Engineer: The target is the lactose/cellobiose-specific IIB subunit of the PTS system from Erysipelotrichaceae.

Target sequence: MKALIICQFAITSKNMITKVIQYAREHGNDISVECASVSEIAELPFENYQAVLLAPQVRNYLKNVTEKCAPLHIPVNSIDVVAYGLQDPEKVLNQIKKMLNHPL

Starting nanobody, numbered sequentially along the chain: QVQLQESGGGLVQAGGSLRLSCAASGRINSNYLMGWFRQAPGTEREFVAAIWGLDDSTYYADSVKGRFTISIDKAKNTVYLQMNSLKPEDTAVYYCAAFNLDPDKPLYKYWGQGTQVTVSS

The two are predicted to dock like this:
Amino acid sequence: MKALIICQFAITSKNMITKVIQYAREHGNDISVECASVSEIAELPFENYQAVLLAPQVRNYLKNVTEKCAPLHIPVNSIDVVAYGLQDPEKVLNQIKKMLNHPL
Amino acid sequence: QVQLQESGGGLVQAGGSLRLSCAASGRINSNYLMGWFRQAPGTEREFVAAIWGLDDSTYYADSVKGRFTISIDKAKNTVYLQMNSLKPEDTAVYYCAAFNLDPDKPLYKYWGQGTQVTVSS
Repeated sequence: MKALIICQFAITSKNMITKVIQYAREHGNDISVECASVSEIAELPFENYQAVLLAPQVRNYLKNVTEKCAPLHIPVNSIDVVAYGLQDPEKVLNQIKKMLNHPL
Repeated sequence: QVQLQESGGGLVQAGGSLRLSCAASGRINSNYLMGWFRQAPGTEREFVAAIWGLDDSTYYADSVKGRFTISIDKAKNTVYLQMNSLKPEDTAVYYCAAFNLDPDKPLYKYWGQGTQVTVSS
């Protein structure tokens, strides 16, 4: 399973993404996470992902990304701002897993 | 660098009210998520409430919704937690927190030293 996190700059969420990947591996979850910038939205291959999340700072793009992903049946949401601020890999992973269990 | 100082904790009877204050030193801007966490003995620190300076959006744990209200006085650099209808389960050390969500900067987390709230039955 592959998730995409969209953030202001391609590296903005890198430390959180590293923590989520490590936490998932330690708990037997087969989930990979990639990062992209809002500047790449028009060219992103959304069909390669099973869930798309926006960092809280770019949640104003939620409508745009949802419109692109809806025909592909890919769920889109913003990362919970408190989980993001805490950089809590368990809470972020649980959000991703919830999205994967309730696809559009 | 941000330093946070809580005040307003104390002992209160169930059904009562308290107002916590968190004064921030240093420069706080709209990129900060400010909030409150609490920890009872033998438990993990849990989220209570937060307010984001960017758009004044507020966030509450389900256990406190409708009873607690977070607010900010930007001129005083102070965040408040109004706690109404207090229950013994609300007994904890309450910590103020500030998270810098500026995408141009490393995410820094700042914590206060905590203030004790005790709700007696």

Analyst: Every structure and binding effect here is computed rather than measured.

Engineer: The binder's CDR3 residue Phe99 rests against the target's Gly85 and Leu86. Would p.Phe99Gln make the binder better?

Analyst: Probably not; it looks far worse, with no reliable pose predicted. A polar amide is likely a poor cover for this nonpolar patch. The starting design remains the baseline.

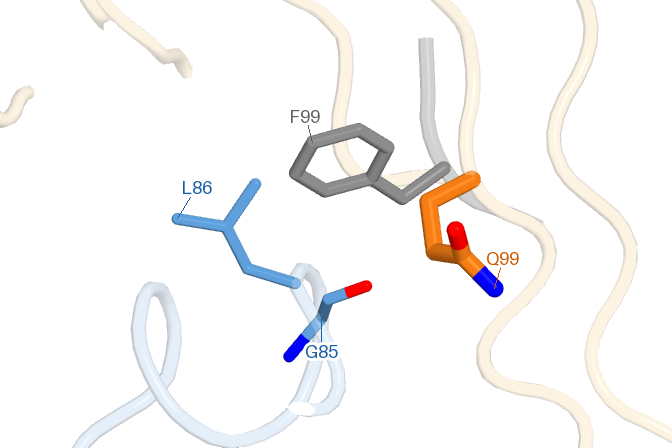
The swap p.Phe99Gln beside Gly85 and Leu86, with the old side chain gray, the new one orange and target residues blue. Dashes in these pictures mark polar contacts in a single prediction; the text counts only contacts that most of the models share.

Engineer: CDR3's Asp104 lies against target Phe9. Evaluate p.Asp104Tyr: better binder, worse binder, or equivalent?

Analyst: Equivalent, as predicted, so it is not kept. Tyrosine also meets Phe9, while binder Leu107 loses target Gly85. Pairing aromatic rings here brings no evident gain.

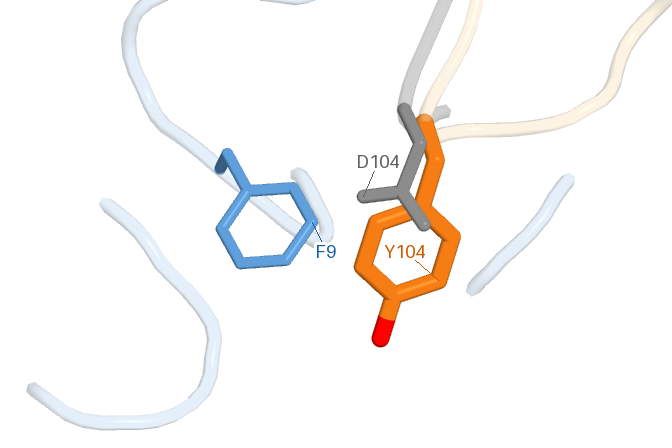
The swap p.Asp104Tyr beside target Phe9.

Engineer: Returning to Phe99, over target Gly85 and Leu86, how would you characterise the impact of p.Phe99Leu on the bound state?

Analyst: The modelled bound state is essentially unaltered, and the baseline stays. Leucine keeps both contacts, though binder Leu107 again loses Gly85. Set against glutamine, this suggests that nonpolar character matters more than a ring.

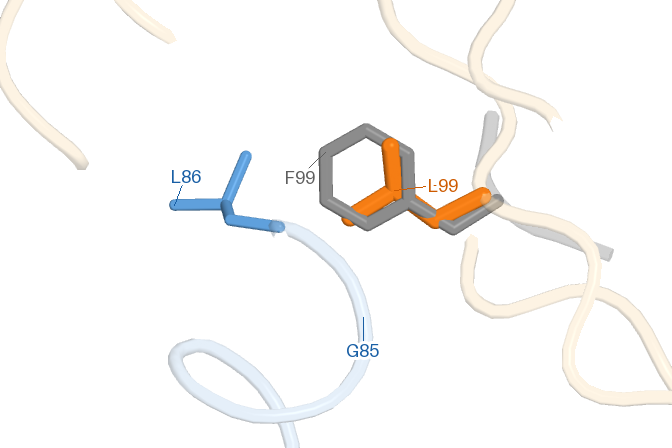
The swap p.Phe99Leu beside target Gly85 and Leu86.

Engineer: Besides Phe99, CDR3 has Leu107 on target Tyr84, Gly85 and Gln87, and Lys109 lying along target Leu86 and hydrogen bonding to its backbone. Lys105 has no lasting contact. Briefly: p.Phe99Ile/p.Lys105Tyr/p.Leu107Val/p.Lys109Gln and binding?

Analyst: The set improves predicted binding and becomes the baseline. Ile99 touches only Gly85, Tyr105 stays free, and Val107 keeps leucine's partners. Gln109 bonds to the backbone of both Gly85 and Leu86. An amide suits exposed backbone at a helix end, which may help, but no swap can take sole credit.

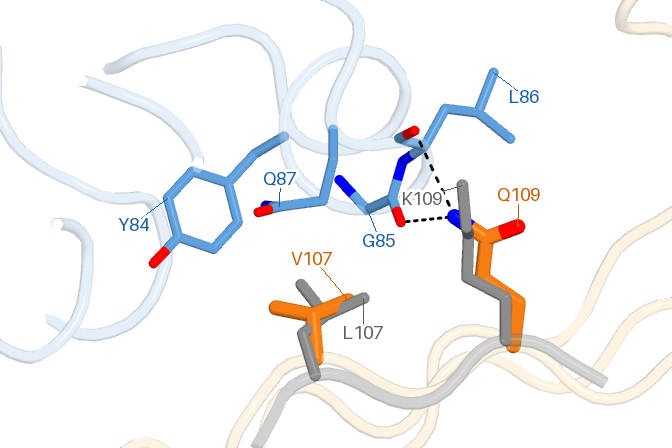
The swaps p.Leu107Val/p.Lys109Gln beside target Tyr84, Gly85, Leu86 and Gln87.

Engineer: CDR2's Trp52 covers target Pro56, Gln57, Arg59 and Val81. Binder Leu101 touches target Tyr84 and bonds through its backbone to Gln57, while Val107 sits on Tyr84, Gly85 and Gln87. Would p.Trp52Leu/p.Leu101His/p.Val107Asp make the binder better?

Analyst: Probably not; it looks far worse, and no dependable pose emerges. Removing a broad ring and putting polar groups at nonpolar contacts could each contribute.

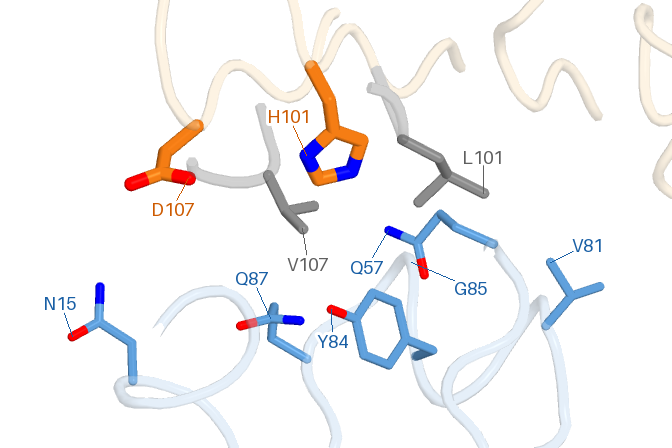
The swaps p.Leu101His/p.Val107Asp overlaid on the baseline pose, near target Gln57, Tyr84, Gly85 and Gln87.

Engineer: CDR2's Asp55 forms a salt bridge with target Arg59. Is p.Asp55Gln better, worse, or equivalent?

Analyst: Equivalent in the prediction, so Asp55 stays. Glutamine hydrogen bonds to Arg59, and binder Pro103 gains a backbone bond to target Thr12. A neutral partner apparently serves this arginine about as well.

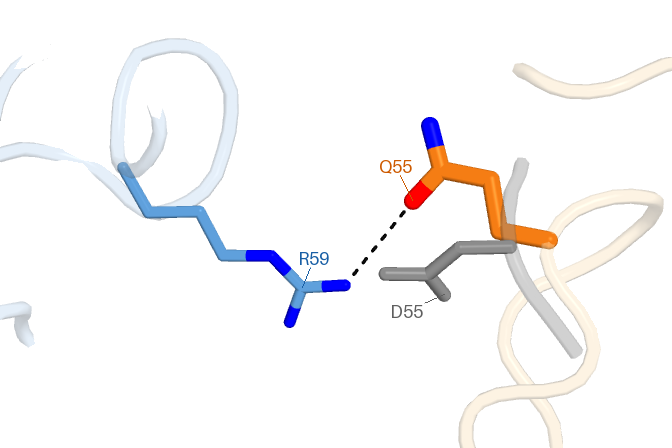
The swap p.Asp55Gln beside target Arg59.

Engineer: Binder Tyr59 hydrogen bonds to target Arg59 and touches Val81 and Val82. Asp104 grazes target Phe9, Val107 sits on Tyr84, Gly85 and Gln87, and Gln109 holds the Gly85 and Leu86 backbone. How does p.Tyr59Val/p.Asp104Tyr/p.Val107Asn/p.Gln109Asn affect the bound state?

Analyst: It is predicted to be strongly destabilised. Val59 keeps only Val82, both asparagines scarcely reach the target, and binder Trp111 loses Leu86. Tyr104 settles on Phe9 and was neutral alone earlier, so the lost hydrogen bonds and looser packing are likelier causes.

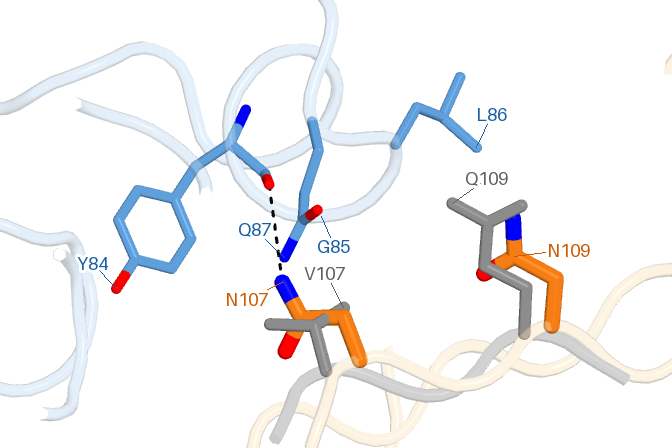
The swaps p.Val107Asn/p.Gln109Asn beside target Tyr84, Gly85, Leu86 and Gln87.

Engineer: Binder Pro103 rests on target Gln8 and Gln57. Asp55 still pairs with Arg59, and Val107 and Gln109 hold the stretch from Tyr84 to Gln87. What does p.Asp55Asn/p.Pro103His/p.Val107Ile/p.Gln109Glu do to binding?

Analyst: It sharply impairs predicted binding, leaving no trustworthy pose. Losing proline may loosen the loop, and glutamate cannot donate hydrogen bonds to backbone carbonyls, but the causes cannot be separated.

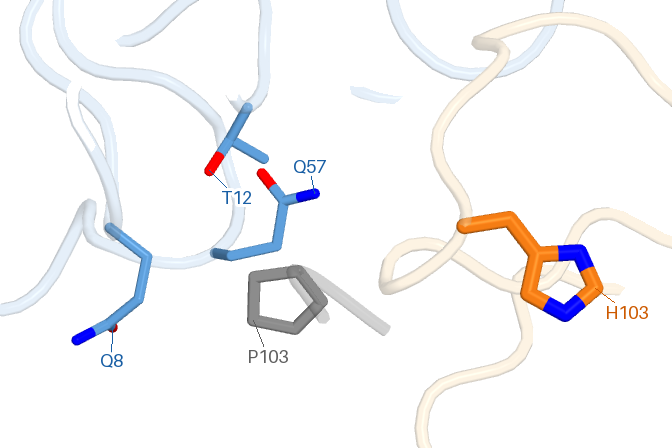
The swap p.Pro103His overlaid on the baseline pose, near target Gln8, Thr12 and Gln57.

Engineer: Asp104 only brushes target Phe9. Would p.Asp104Arg make the binder better?

Analyst: Probably, yes, and it joins the baseline. Arginine also just brushes Phe9, while binder Pro103 gains a backbone bond to target Thr12. That bond also appeared with p.Asp55Gln without benefit, so the contacts do not explain the gain.

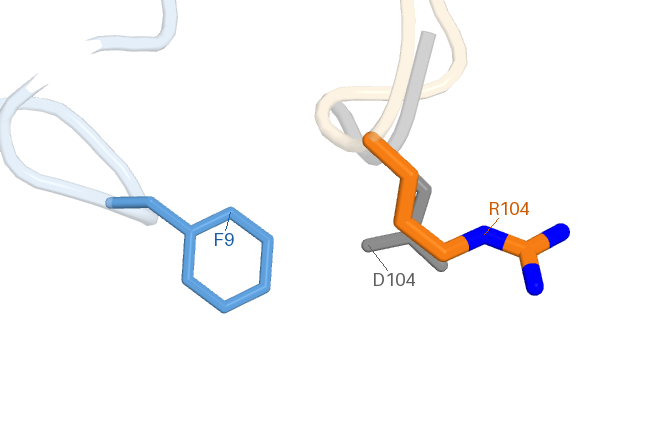
The swap p.Asp104Arg beside target Phe9.

Engineer: Binder Tyr59 bonds to target Arg59 and leans on Val81. Evaluate p.Tyr59Met: better, worse, or equivalent?

Analyst: Equivalent by prediction, and tyrosine stays. Methionine keeps Val81 but gives up the hydrogen bond. That bond seems dispensable, perhaps because binder Asp55 and Ser57 also engage the arginine.

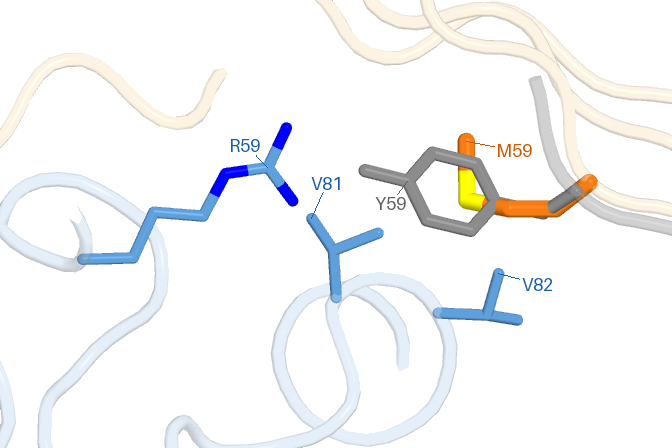
The swap p.Tyr59Met beside target Arg59, Val81 and Val82.

Engineer: CDR3's Pro106 hardly reaches target Asn15. What is the impact of p.Pro106Ser on the bound state?

Analyst: The computed bound state is about the same, so proline stays. Serine adds a hydrogen bond to Asn15, but a bond at the rim may merely replace one to water.

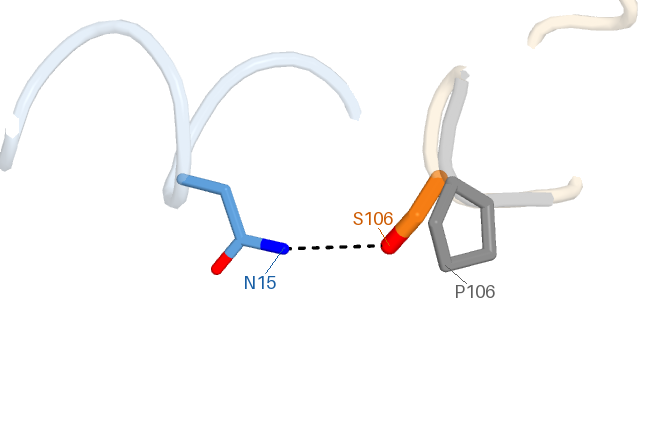
The swap p.Pro106Ser beside target Asn15.

Engineer: Binder Ala50 grazes target Val82, and Tyr59 meets Arg59 and Val81. Leu101 contacts target Gln57 and Tyr84, and Val107 covers Tyr84, Gly85 and Gln87. Briefly: p.Ala50Val/p.Tyr59Phe/p.Leu101Val/p.Val107Ala and binding?

Analyst: Predicted binding is greatly impaired. Val50 adds nothing, and Phe59 keeps only Val81. Val101 retains its backbone bond but loses Tyr84, and Ala107 reaches only Gln87. Binder Gln109 also loses Gly85, and Trp111 loses Leu86. The shorter CDR3 side chains probably leave the surface around Tyr84 underfilled.

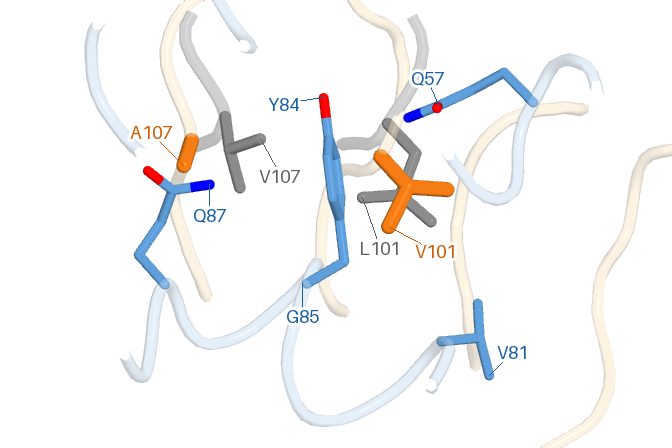
The swaps p.Leu101Val/p.Val107Ala beside target Gln57, Tyr84, Gly85 and Gln87.

Engineer: CDR1's Leu33 touches target Val81, Leu101 contacts Gln57 and Tyr84, and Arg104 skims Phe9. Would p.Leu33Ile/p.Leu101Ile/p.Arg104Tyr make the binder better?

Analyst: Probably not; it looks worse. Both isoleucines keep their partners and Tyr104 lies against Phe9, but binder Trp111 leaves target Leu86. Giving up the favourable arginine may account for part of the decline.

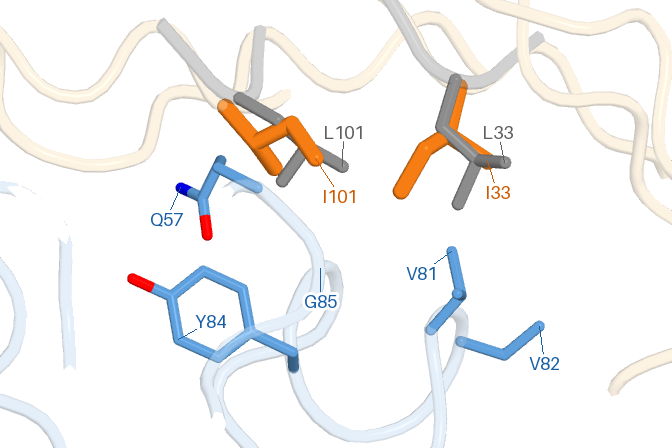
The swaps p.Leu33Ile/p.Leu101Ile beside target Gln57, Val81, Val82 and Tyr84.

Engineer: Trp52 covers target Pro56, Gln57, Arg59 and Val81, while binder Thr58 and Tyr108 make no stable contact. Is p.Trp52Tyr/p.Thr58Leu/p.Tyr108Lys better, worse, or equivalent?

Analyst: A better binder is predicted, and this becomes the baseline. Tyr52 keeps Pro56, Arg59 and Val81, and binder Leu54 takes over Gln57. The smaller ring may let CDR2 settle differently, though Leu58 and Lys108, both still off the target, could contribute indirectly.

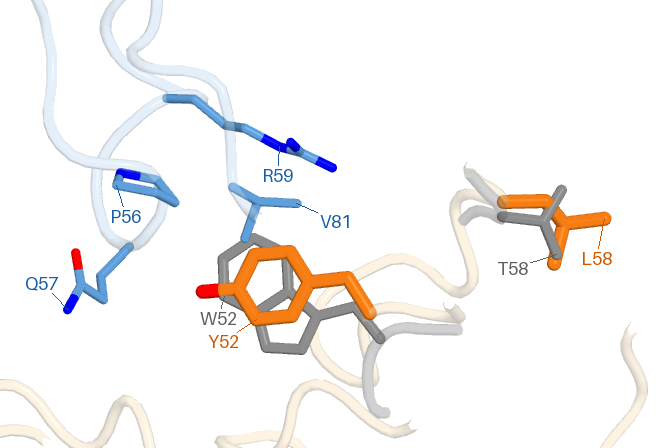
The swaps p.Trp52Tyr/p.Thr58Leu with target Pro56, Gln57, Arg59 and Val81.

Engineer: Binder Asp55 and Tyr59 engage target Arg59, with Tyr59 also on Val81. Pro103 touches target Gln8, Phe9 and Gln57, and Gln109 holds the Gly85 and Leu86 backbone. How would you characterise the bound state with p.Asp55Tyr/p.Tyr59Arg/p.Pro103Gln/p.Gln109Leu?

Analyst: Heavily destabilised, in the model. The binder's new Arg59 forms a salt bridge with target Asp80, and Gln103 bonds to the Gln8 backbone. But Tyr55 has no steady partner, Leu109 cannot make glutamine's hydrogen bonds, and Trp111 loses Leu86. The new polar contacts apparently cannot repay those losses.

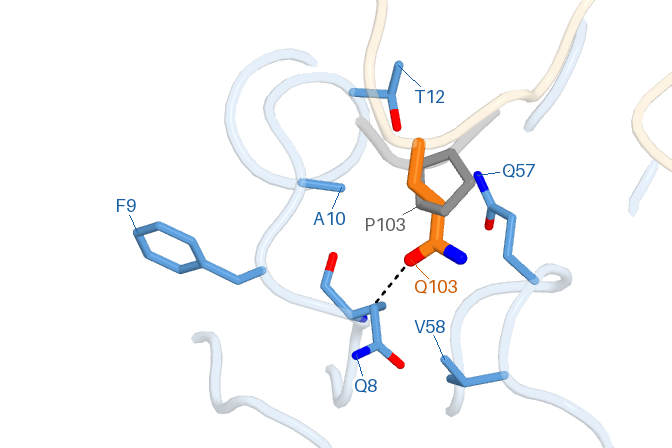
The swap p.Pro103Gln beside target Gln8, Phe9, Thr12 and Gln57.

Engineer: Binder Leu54 rests on target Gln57, and binder Ser57 bonds to target Arg59. Tyr105 is free, and Pro106 grazes target Asn15. What does p.Leu54Tyr/p.Ser57Gly/p.Tyr105Leu/p.Pro106Thr do to binding?

Analyst: It impairs predicted binding. Tyr54 only skims target Gln57 and Asn60, Gly57 loses the arginine, and Thr106 still just grazes Asn15. Leu105 gains a backbone bond to target Thr12, which seemingly cannot offset CDR2's looser hold.

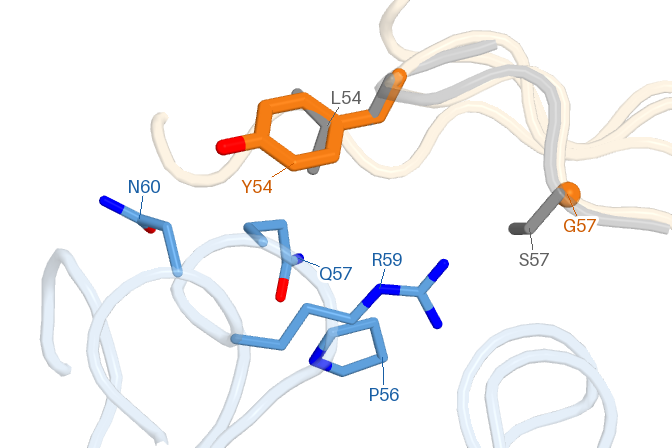
The swaps p.Leu54Tyr/p.Ser57Gly beside target Pro56, Gln57, Arg59 and Asn60.

Engineer: Tyr52 covers target Pro56, Arg59 and Val81, and Leu101 contacts Gln57 and Tyr84. Arg104 now lies on target Phe9, and Val107 on Tyr84, Gly85 and Gln87. Would p.Tyr52Phe/p.Leu101Phe/p.Arg104Tyr/p.Val107Gln make the binder better?

Analyst: Probably not; it looks far worse. Phe101 spreads onto Pro56, Val81 and Gly85, Gln107 bonds to the Tyr84 backbone but loses Gly85, and Tyr104 keeps Phe9. However, Phe52 loses Arg59 and binder Pro103 loses Gln57. The bulkier ring at 101 may crowd its neighbours, and losing Arg104 may also cost.

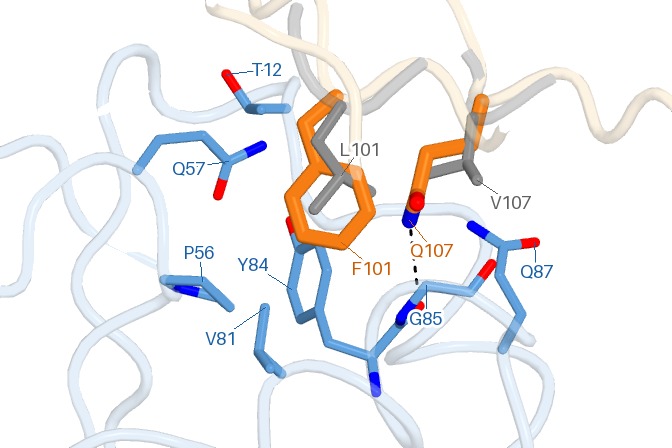
The swaps p.Leu101Phe/p.Val107Gln beside target Pro56, Gln57, Val81, Tyr84, Gly85 and Gln87.

Engineer: Which candidate is best overall, and what does this target want?

Analyst: The best carries p.Trp52Tyr/p.Thr58Leu/p.Phe99Ile/p.Asp104Arg/p.Lys105Tyr/p.Leu107Val/p.Tyr108Lys/p.Lys109Gln. It is predicted to bind far better than the start, with a confident interface.

Final sequence: QVQLQESGGGLVQAGGSLRLSCAASGRINSNYLMGWFRQAPGTEREFVAAIYGLDDSLYYADSVKGRFTISIDKAKNTVYLQMNSLKPEDTAVYYCAAINLDPRYPVKQYWGQGTQVTVSS

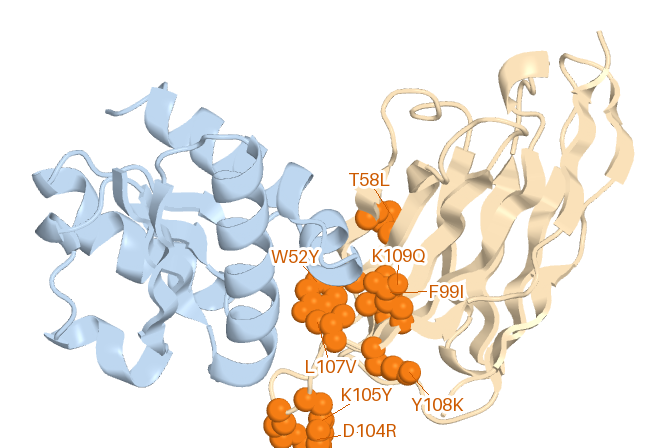
The final complex, with the target pale blue, the binder pale orange and side chains that differ from the start as orange spheres.

Analyst: The predictions favour nonpolar cover over the target's helical patch of Val81, Val82, Tyr84, Gly85 and Leu86. The binder supplies it through Leu33, framework Phe37, Phe47 and Trp111, a hydrophobic residue at 99, and mid-sized aliphatic side chains at 101 and 107. Glutamine at 109 suits the exposed target backbone there.

Around target Pro56, Gln57 and Arg59, they favour an aromatic at binder position 52, with tyrosine in the best design, Leu54 beside it, and hydrogen bond acceptors at 55 and 57. Near target Gln8 and Phe9, they favour keeping Pro103 and placing arginine at 104. Binder positions 59 and 106 look more forgiving.

Avoid glutamine at 99 and, more tentatively because those swaps came in groups, polar or undersized side chains at 101 and 107. Every candidate that pulled Trp111 off target Leu86 is predicted to bind worse, and an extra hydrogen bond or ring contact is no guarantee of a gain.